The target is nuclear receptor 2C2-associated protein. The site considered here is made mostly of loops, with small contributions from helix and strands, and mixes aromatic side chains with polar and charged ones.

Target sequence: MTHSLVCPETVSRVSSVLNRDTRQFGKKHLFDQNEETCWNSDQGPSQWVILEFPQRIRVFQLQIQFQGGFSSRRGHLEGSQGSEALSKIVDFYPEDNNSLQTFPVPAAEVDQLKVTLEDATDFFGRVVIYHLRVLGERV

The starting design is a 65-residue minibinder: MDKELEKLLEIVSEAYIDFSSFLYFLRQKNKEGGKLTKNEITILIISTKEYEEFIKEKTEEYKNQ

The two are predicted to dock like this:
């Protein structure tokens, strides 16, 4: 129940990867539980992560650990089921630090999530994330 | 007031402030006896180059107007 719902069958996509170097900076580092690896985005006005779950989930918490200096001041979570268009679930406002931050999510049943990160603390709009965890229940 | 100079000074100042914020986190880790990870060192090297190139570009644009 308190474990991340992201699993090997979860399909993930990210907005960008620094220098397109997926081996060093790619999306897999969001979920490998390795404190020395991370997803490094490239430059841009916003960054995002899309997660497609093999079955419907009920989300109640999002956890993100940034690299201080490469955080986001404002983000939002969207979700959908089946072929429905994404709809907004919640806004959240991270702090610029290295801690694993926890964001409550009003309970939502979805099979797809999109995490959008805006107003990066990096001048070029990059984010660096060590861990992204989705907490809730499989439905 | 030279509005183009003010634009340059403002954007360069903002860039240095943001880069200094990242350096602050690395300095705090170092002061606490931690070692920088390979990824942190890589980000430092890449970021240093990107800020240098950006500032050089902006100062050249102002010089050539």
């Amino acid at each position: 129940m308190t474990h991340s719902l992201v699993c090997p069958e979860t399909v993930s996509r990210v907005s960008s990867v620094l220098n397109r170097d997926t081996r060093q900076f790619g999306k897999k580092h969001l979920f490998d539980q390795n404190e020395e690896t991370c997803w490094n985005s490239d430059q841009g006005p916003s960054q995002w992560v899309i997660l497609e779950f093999p079955q419907r989930i009920r989300v109640f918490q999002l956890q993100i650990q940034f690299q201080g200096g490469f955080s986001s001041r404002r983000g939002h979570l969207e979700g959908s089921q089946g072929s429905e268009a994404l709809s907004k679930i919640v806004d959240f406002y991270p702090e610029d630090n290295n801690s694993l931050q926890t964001f409550p999510v009003p309970a939502a049943e979805v099979d797809q999530l999109k995490v959008t990160l805006e107003d990066a603390t990096d001048f070029f709009g990059r984010v660096v994330i060590y861990h992204l965890r989705v907490l809730g229940e499989r439905v | 007031m030279d509005k183009e100079l003010e634009k340059l000074l403002e954007i360069v100042s903002e860039a240095y402030i943001d880069f200094s914020s990242f350096l602050y986190f690395l300095r705090q880790k170092n002061k606490e006896g931690g070692k920088l990870t390979k990824n942190e060192i890589t980000i430092l090297i890449i970021s240093t180059k990107e800020y240098e190139e950006f500032i050089k570009e902006k100062t050249e644009e102002y010089k050539n107007q």

All structures and binding effects described here are computed predictions, not experimental observations.

Two binder helices meet the site. The first lies against target Phe123 and reaches the target loops carrying Gly68 and Asp96. The second touches target Leu18, Phe25, Phe70 and Phe124, and its Glu50 forms a salt bridge with target Arg126.

## Variant 1

Under Phe25Gly + Asn30Gln + Leu44Ile, the predicted affinity hardly moves. Glycine removes the binder ring that lay against target Gly68, Gly69, Asp96 and Asn97, while positions 30 and 44 make no lasting contact in either form. New hydrogen bonds, from binder Thr37 to target Tyr130 and binder Glu40 to target Gln67, may offset the loss. The starting design remains the current lead.

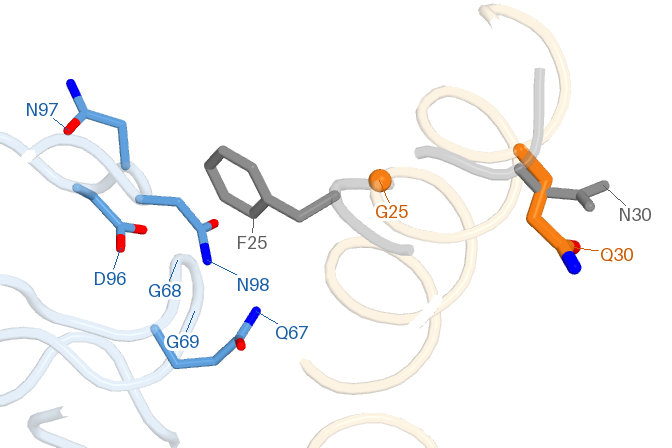
Phe25Gly and Asn30Gln with target Gly68, Gly69, Asp96 and Asn97, showing old side chains in gray, new ones in orange and target residues in blue. Dashes in these pictures mark polar contacts in a single prediction; only those that persist from model to model count as bonds in the text.

## Variant 2

Ala15Leu + Asp18Arg + Phe25His yields a tighter predicted binder. Leu15 reaches target Phe124 as well as Phe123. Arg18 hydrogen-bonds to the backbone of target Ala120, where aspartate used that of Phe123, although it approaches the like charge of target Arg73. His25 adds a bond to the backbone of target Asp96, and binder Glu50 gains one to target Gln43. The credit cannot be divided, and all three replacements enter the current lead.

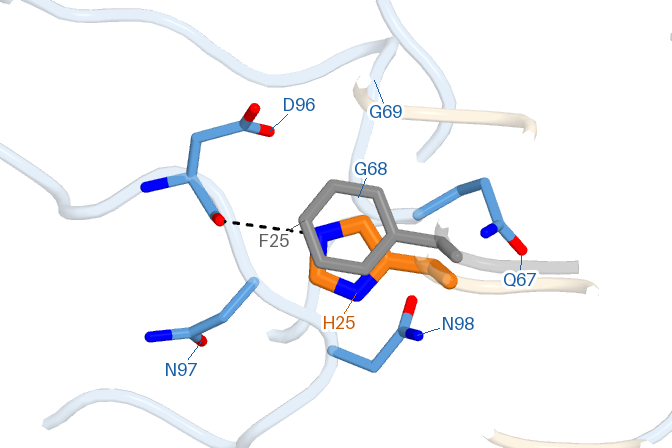
Phe25His beside target Gly68, Asp96 and Asn97.

## Variant 3

For Ile11Leu + Arg18His + Asn39Tyr, predicted binding is sharply down. Leu11 and His18 still touch target Phe123, but the bonds to target Ala120 and Gln43 disappear. Tyr39 trades target Cys38 for Gln24, Phe25, Glu36 and Thr37. That broader contact apparently does not compensate, and the lead stands.

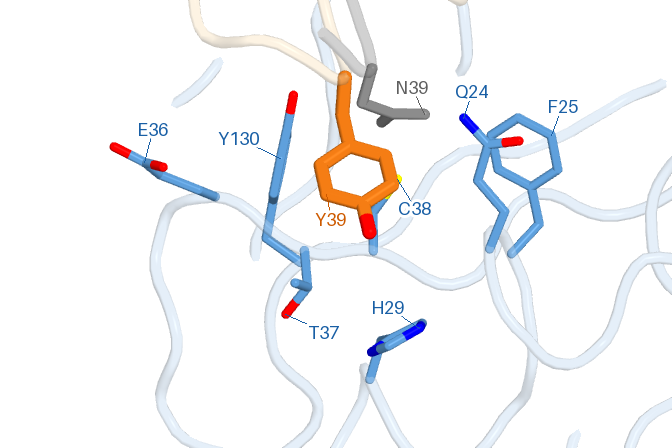
Asn39Tyr among target Gln24, Phe25, Glu36 and Cys38.

## Variant 4

The Ile11Trp + His25Arg + Phe54Met variant loses a great deal of predicted affinity. It has no reliable placement on the target, so its contacts cannot be read. In the current lead, Ile11 and Phe54 both rest on target Phe123, and reshaping them together may spoil that fit.

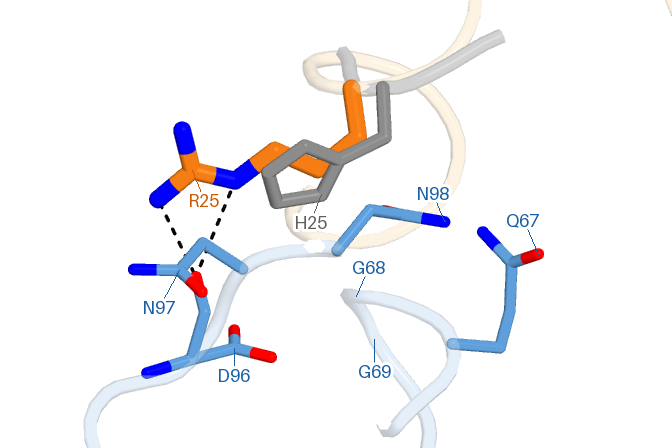
His25Arg near target Gly68, Asp96 and Asn97.

## Variant 5

The computed effect of Glu40Gln + Ile43Leu on binding is favorable. Binder Glu40 only grazed target Gln67 and Tyr130, whereas glutamine, whose amide can both donate and accept, hydrogen-bonds to Gln67. Leu43 keeps isoleucine's partners, target Phe70 and Val128. The new bond or a better hydrophobic fit could explain the gain, and both replacements are carried forward.

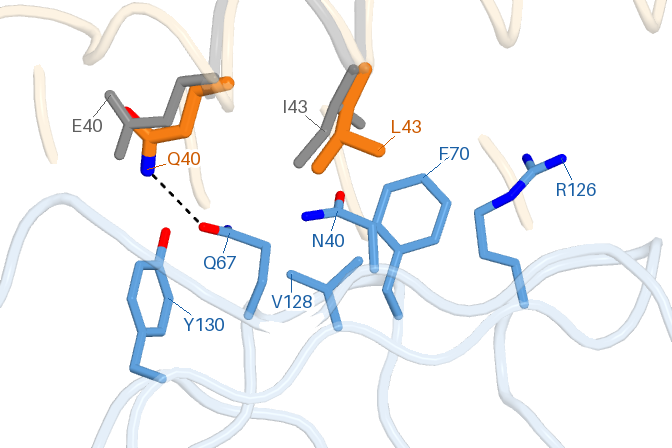
Ile43Leu and Glu40Gln with target Gln67, Phe70, Val128 and Tyr130.

## Variant 6

Under Glu14Gln + Ser47Arg, modelled affinity moves steeply downward. Gln14 still rests on target Phe123. Arg47 presses against target Phe70 but brings positive charge close to target Arg126. Meanwhile binder Leu43 loses Phe70, and bonds to target Asn40 and Gln43 are lost. Repulsion and crowding are plausible causes, and neither replacement is kept.

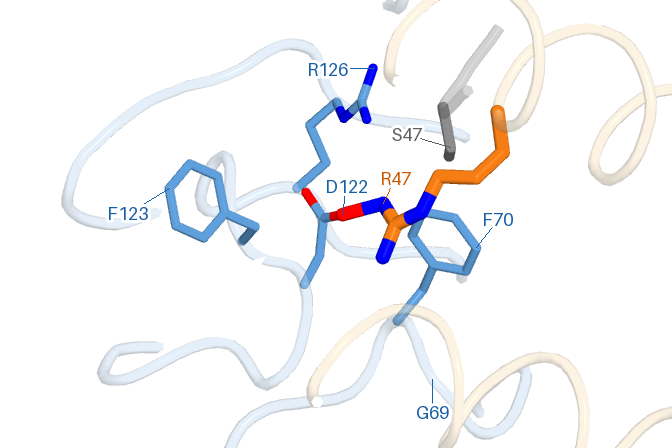
Ser47Arg beside target Phe70 and Arg126.

## Variant 7

Glu14Trp + His25Thr + Thr42Met, applied to the current lead, yields a looser predicted binder. Despite its size, Trp14 only brushes target Phe123. Thr25 bonds to target Gln67 but gives up Asp96 and Asn97, and the bond to target Gln43 goes again. These losses seem to outweigh Met42's added contact with target Leu18 and a bond from binder Ser47 to target Arg126.

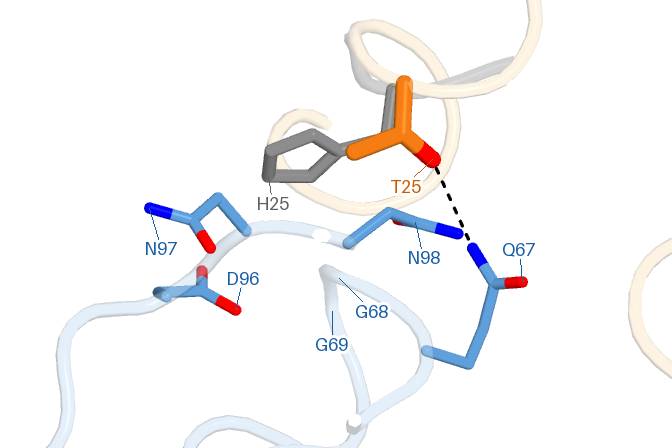
His25Thr with target Gln67, Gly68 and Asp96.

## Variant 8

For Lys7Glu + Tyr51Asn + Glu57Lys, predicted binding is up. Binder positions 7 and 57 have no persistent target contact before or after, and Asn51 only skims target Phe124, where tyrosine sat against it. Binder His25 gains some packing against target Asp96, but the contacts do not really explain the improvement. This variant becomes the current lead.

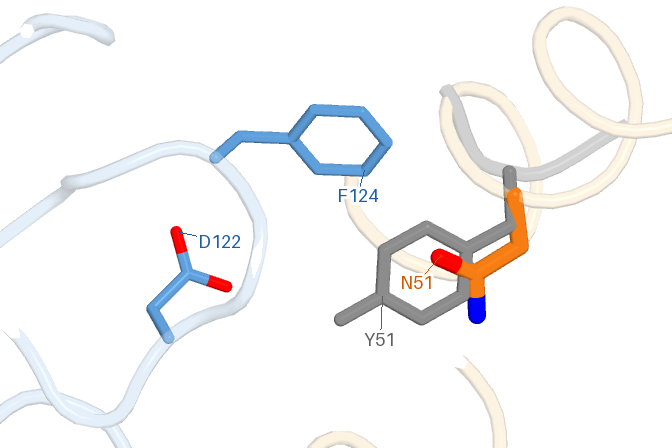
Tyr51Asn near target Asp122 and Phe124.

## Variant 9

The His25Phe + Leu26Phe + Asn51Ile variant loses predicted affinity. Binder Phe25 covers histidine's patch, but its ring cannot hydrogen-bond to the backbone of target Asp96, and binder Ser21 loses its own bond to that residue. Position 26 remains marginal, while Ile51 settles against target Phe124. The lost polar contacts may matter more than the added packing, and the lead is unchanged.

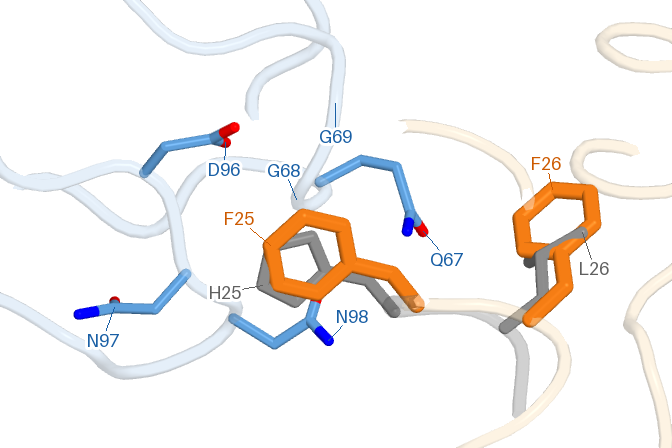
His25Phe and Leu26Phe with target Gln67, Gly68 and Asp96.

## Variant 10

The prediction for Glu14Ala + Phe22Val + Leu43Phe is strongly unfavorable, and no dependable bound arrangement emerges. In the current lead, Phe22 and Leu43 both contact target Phe70, one from each helix. Shrinking one while enlarging the other may upset this shared packing, and alanine also shortens a side chain that met target Phe123.

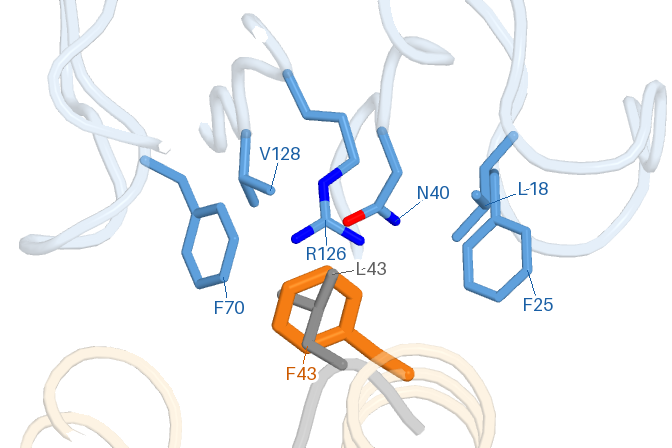
Leu43Phe among target Phe70, Arg126 and Val128.

## Variant 11

Under Glu14His + Arg18His + Glu50Arg, expected affinity falls a long way. The binder's position is uncertain, so only the old contacts offer clues. Binder Glu50 paired with target Arg126 and bonded to target Gln43, and reversing its charge would probably turn the salt bridge into a repulsion. The arginine that reached target Ala120 is gone too.

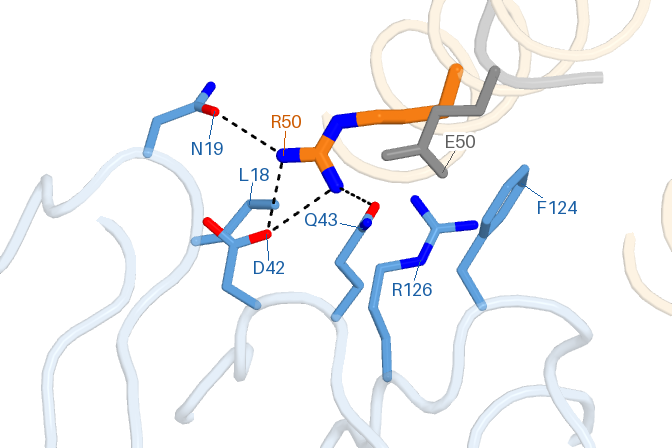
Glu50Arg near target Gln43, Phe124 and Arg126.

## Variant 12

Arg18Ala + Leu43His + Phe54Leu yields a far looser binder in the prediction, with no trustworthy docking. Alanine cannot supply the side-chain bond to target Ala120, histidine puts a polar ring where leucine met target Phe70 and Val128, and Leu54 removes an aromatic partner of target Phe123 and Phe124. Any of these could contribute.

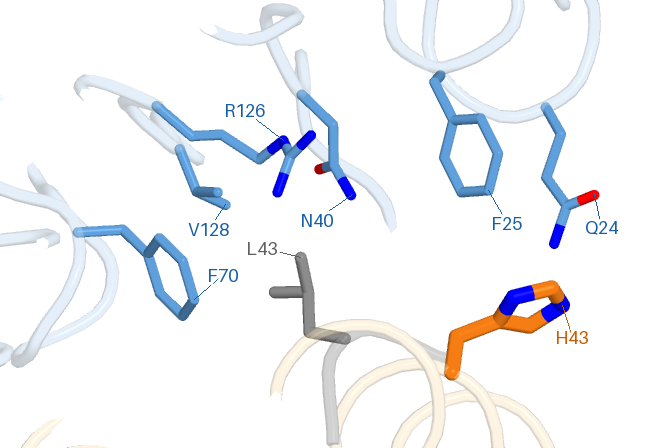
Leu43His, superimposed on the earlier design's pose, with target Phe70 and Val128.

## Variant 13

For His25Leu + Leu43Asn + Glu50Ile, computed binding is heavily down, and the complex is again poorly defined. Two binder side chains that made polar bonds, to target Asp96 and to target Gln43 and Arg126, become hydrocarbon, while the one facing target Phe70 and Val128 becomes polar. Each plausibly mismatches its surroundings.

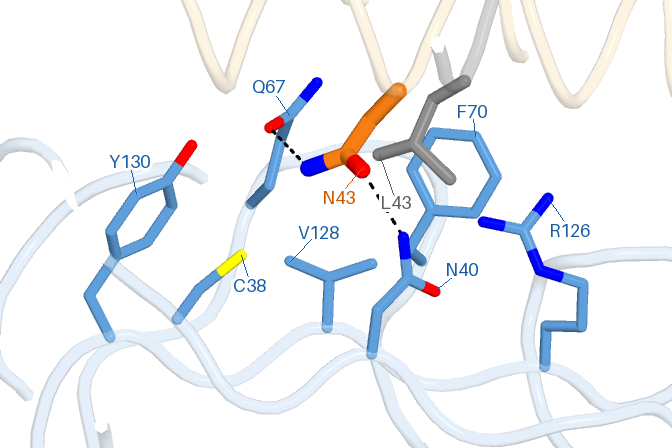
Leu43Asn among target Asn40, Phe70 and Val128.

## Variant 14

The Arg18Lys + His25Phe variant loses much of its predicted affinity and cannot be placed with confidence. Lysine preserves the charge but lacks arginine's reach and branched array of hydrogen-bond donors. His25Phe accompanied a smaller loss in variant 9, which suggests that charge alone is insufficient at binder position 18, although the differing companion replacements prevent a clean comparison.

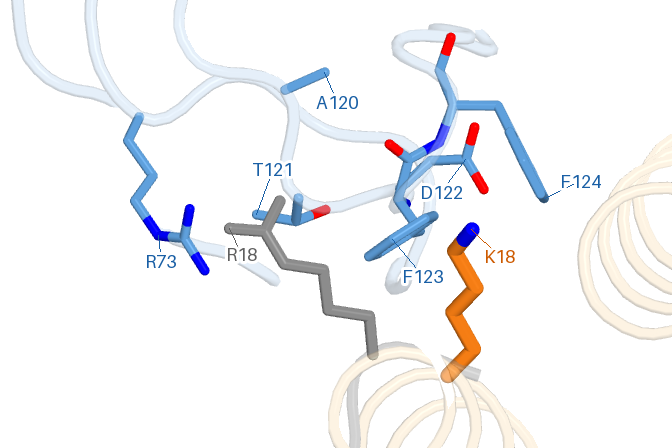
Arg18Lys, superimposed on the earlier design's pose, with target Arg73, Ala120 and Phe123.

## Variant 15

The modelled effect of Leu15Trp + Arg18Tyr + Gln40Met is very unfavorable. Trp15 retains target Phe123 and Phe124, and Tyr18 still lies on Phe123 but makes no bond to target Ala120. Met40 cannot keep the bond to target Gln67, and binder Glu50 lets go of target Gln43. Aromatic bulk appears to be a poor substitute for these hydrogen bonds.

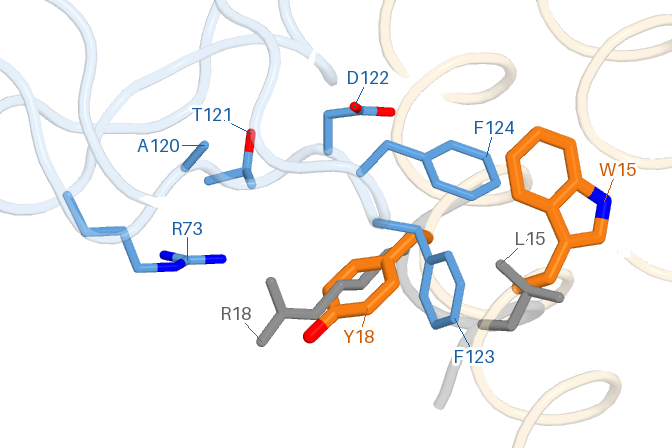
Arg18Tyr and Leu15Trp with target Ala120, Phe123 and Phe124.

## Variant 16

Under His25Lys + Ile46Thr + Asn51Tyr, predicted affinity drops sharply. Lys25 keeps the backbone bond to target Asp96 and adds a salt bridge, but loses packing there and on target Asn97. Thr46 exchanges hydrophobic contact with target Leu18 for a bond to target Arg126. Tyr51 regains target Phe124, while binder Ile11 loses target Phe123. Lost packing may outweigh the polar gains, and the current lead stays.

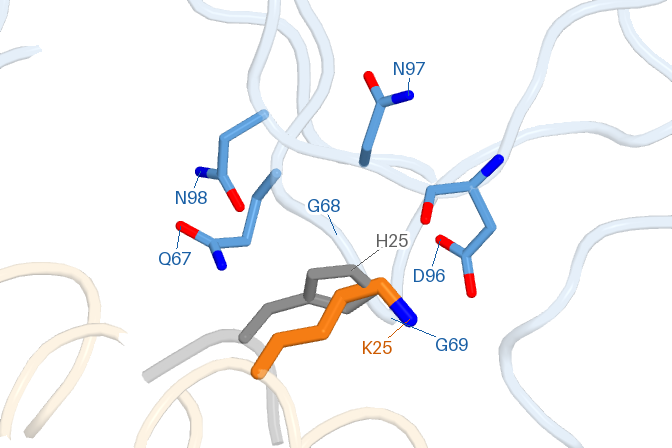
His25Lys beside target Gly68, Asp96 and Asn97.

## The resulting design

The best design is variant 8, predicted to bind far better than the start and with a confidently modelled interface. It carries Lys7Glu + Ala15Leu + Asp18Arg + Phe25His + Glu40Gln + Ile43Leu + Tyr51Asn + Glu57Lys.

Final sequence: MDKELEELLEIVSELYIRFSSFLYHLRQKNKEGGKLTKNQITLLIISTKENEEFIKKKTEEYKNQ

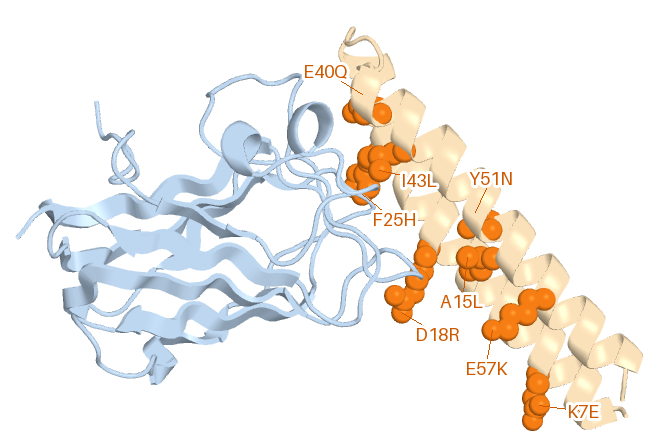
The whole final complex, with the target in pale blue, the binder in pale orange and side chains that differ from the start as orange spheres.

## What this target wants

The predictions favor hydrophobic cover for the target's phenylalanines. Binder Ile11, Leu15 and Phe54, helped by Glu14 and Arg18, gather around target Phe123, with Leu15 and Phe54 also reaching Phe124. Binder Phe22 and an aliphatic residue at 43 meet target Phe70, while binder Thr42 and Ile46 touch target Phe25 and Leu18, respectively.

Around this packing, they favor specific polar partners on the binder: arginine at 18 for the backbone of target Ala120, histidine at 25 to combine packing with a bond to target Asp96, glutamine at 40 for target Gln67, and glutamate at 50 for target Arg126 and Gln43. Because the replacements come in groups, each individual preference is an inference.

The predictions argue against replacing binder Arg18, even with lysine, placing positive charge at binder 47 or 50 near target Arg126, or putting an aromatic or polar side chain at binder 43. They also discourage adding bulk or a new polar bond at the expense of the packing and hydrogen bonds already in place.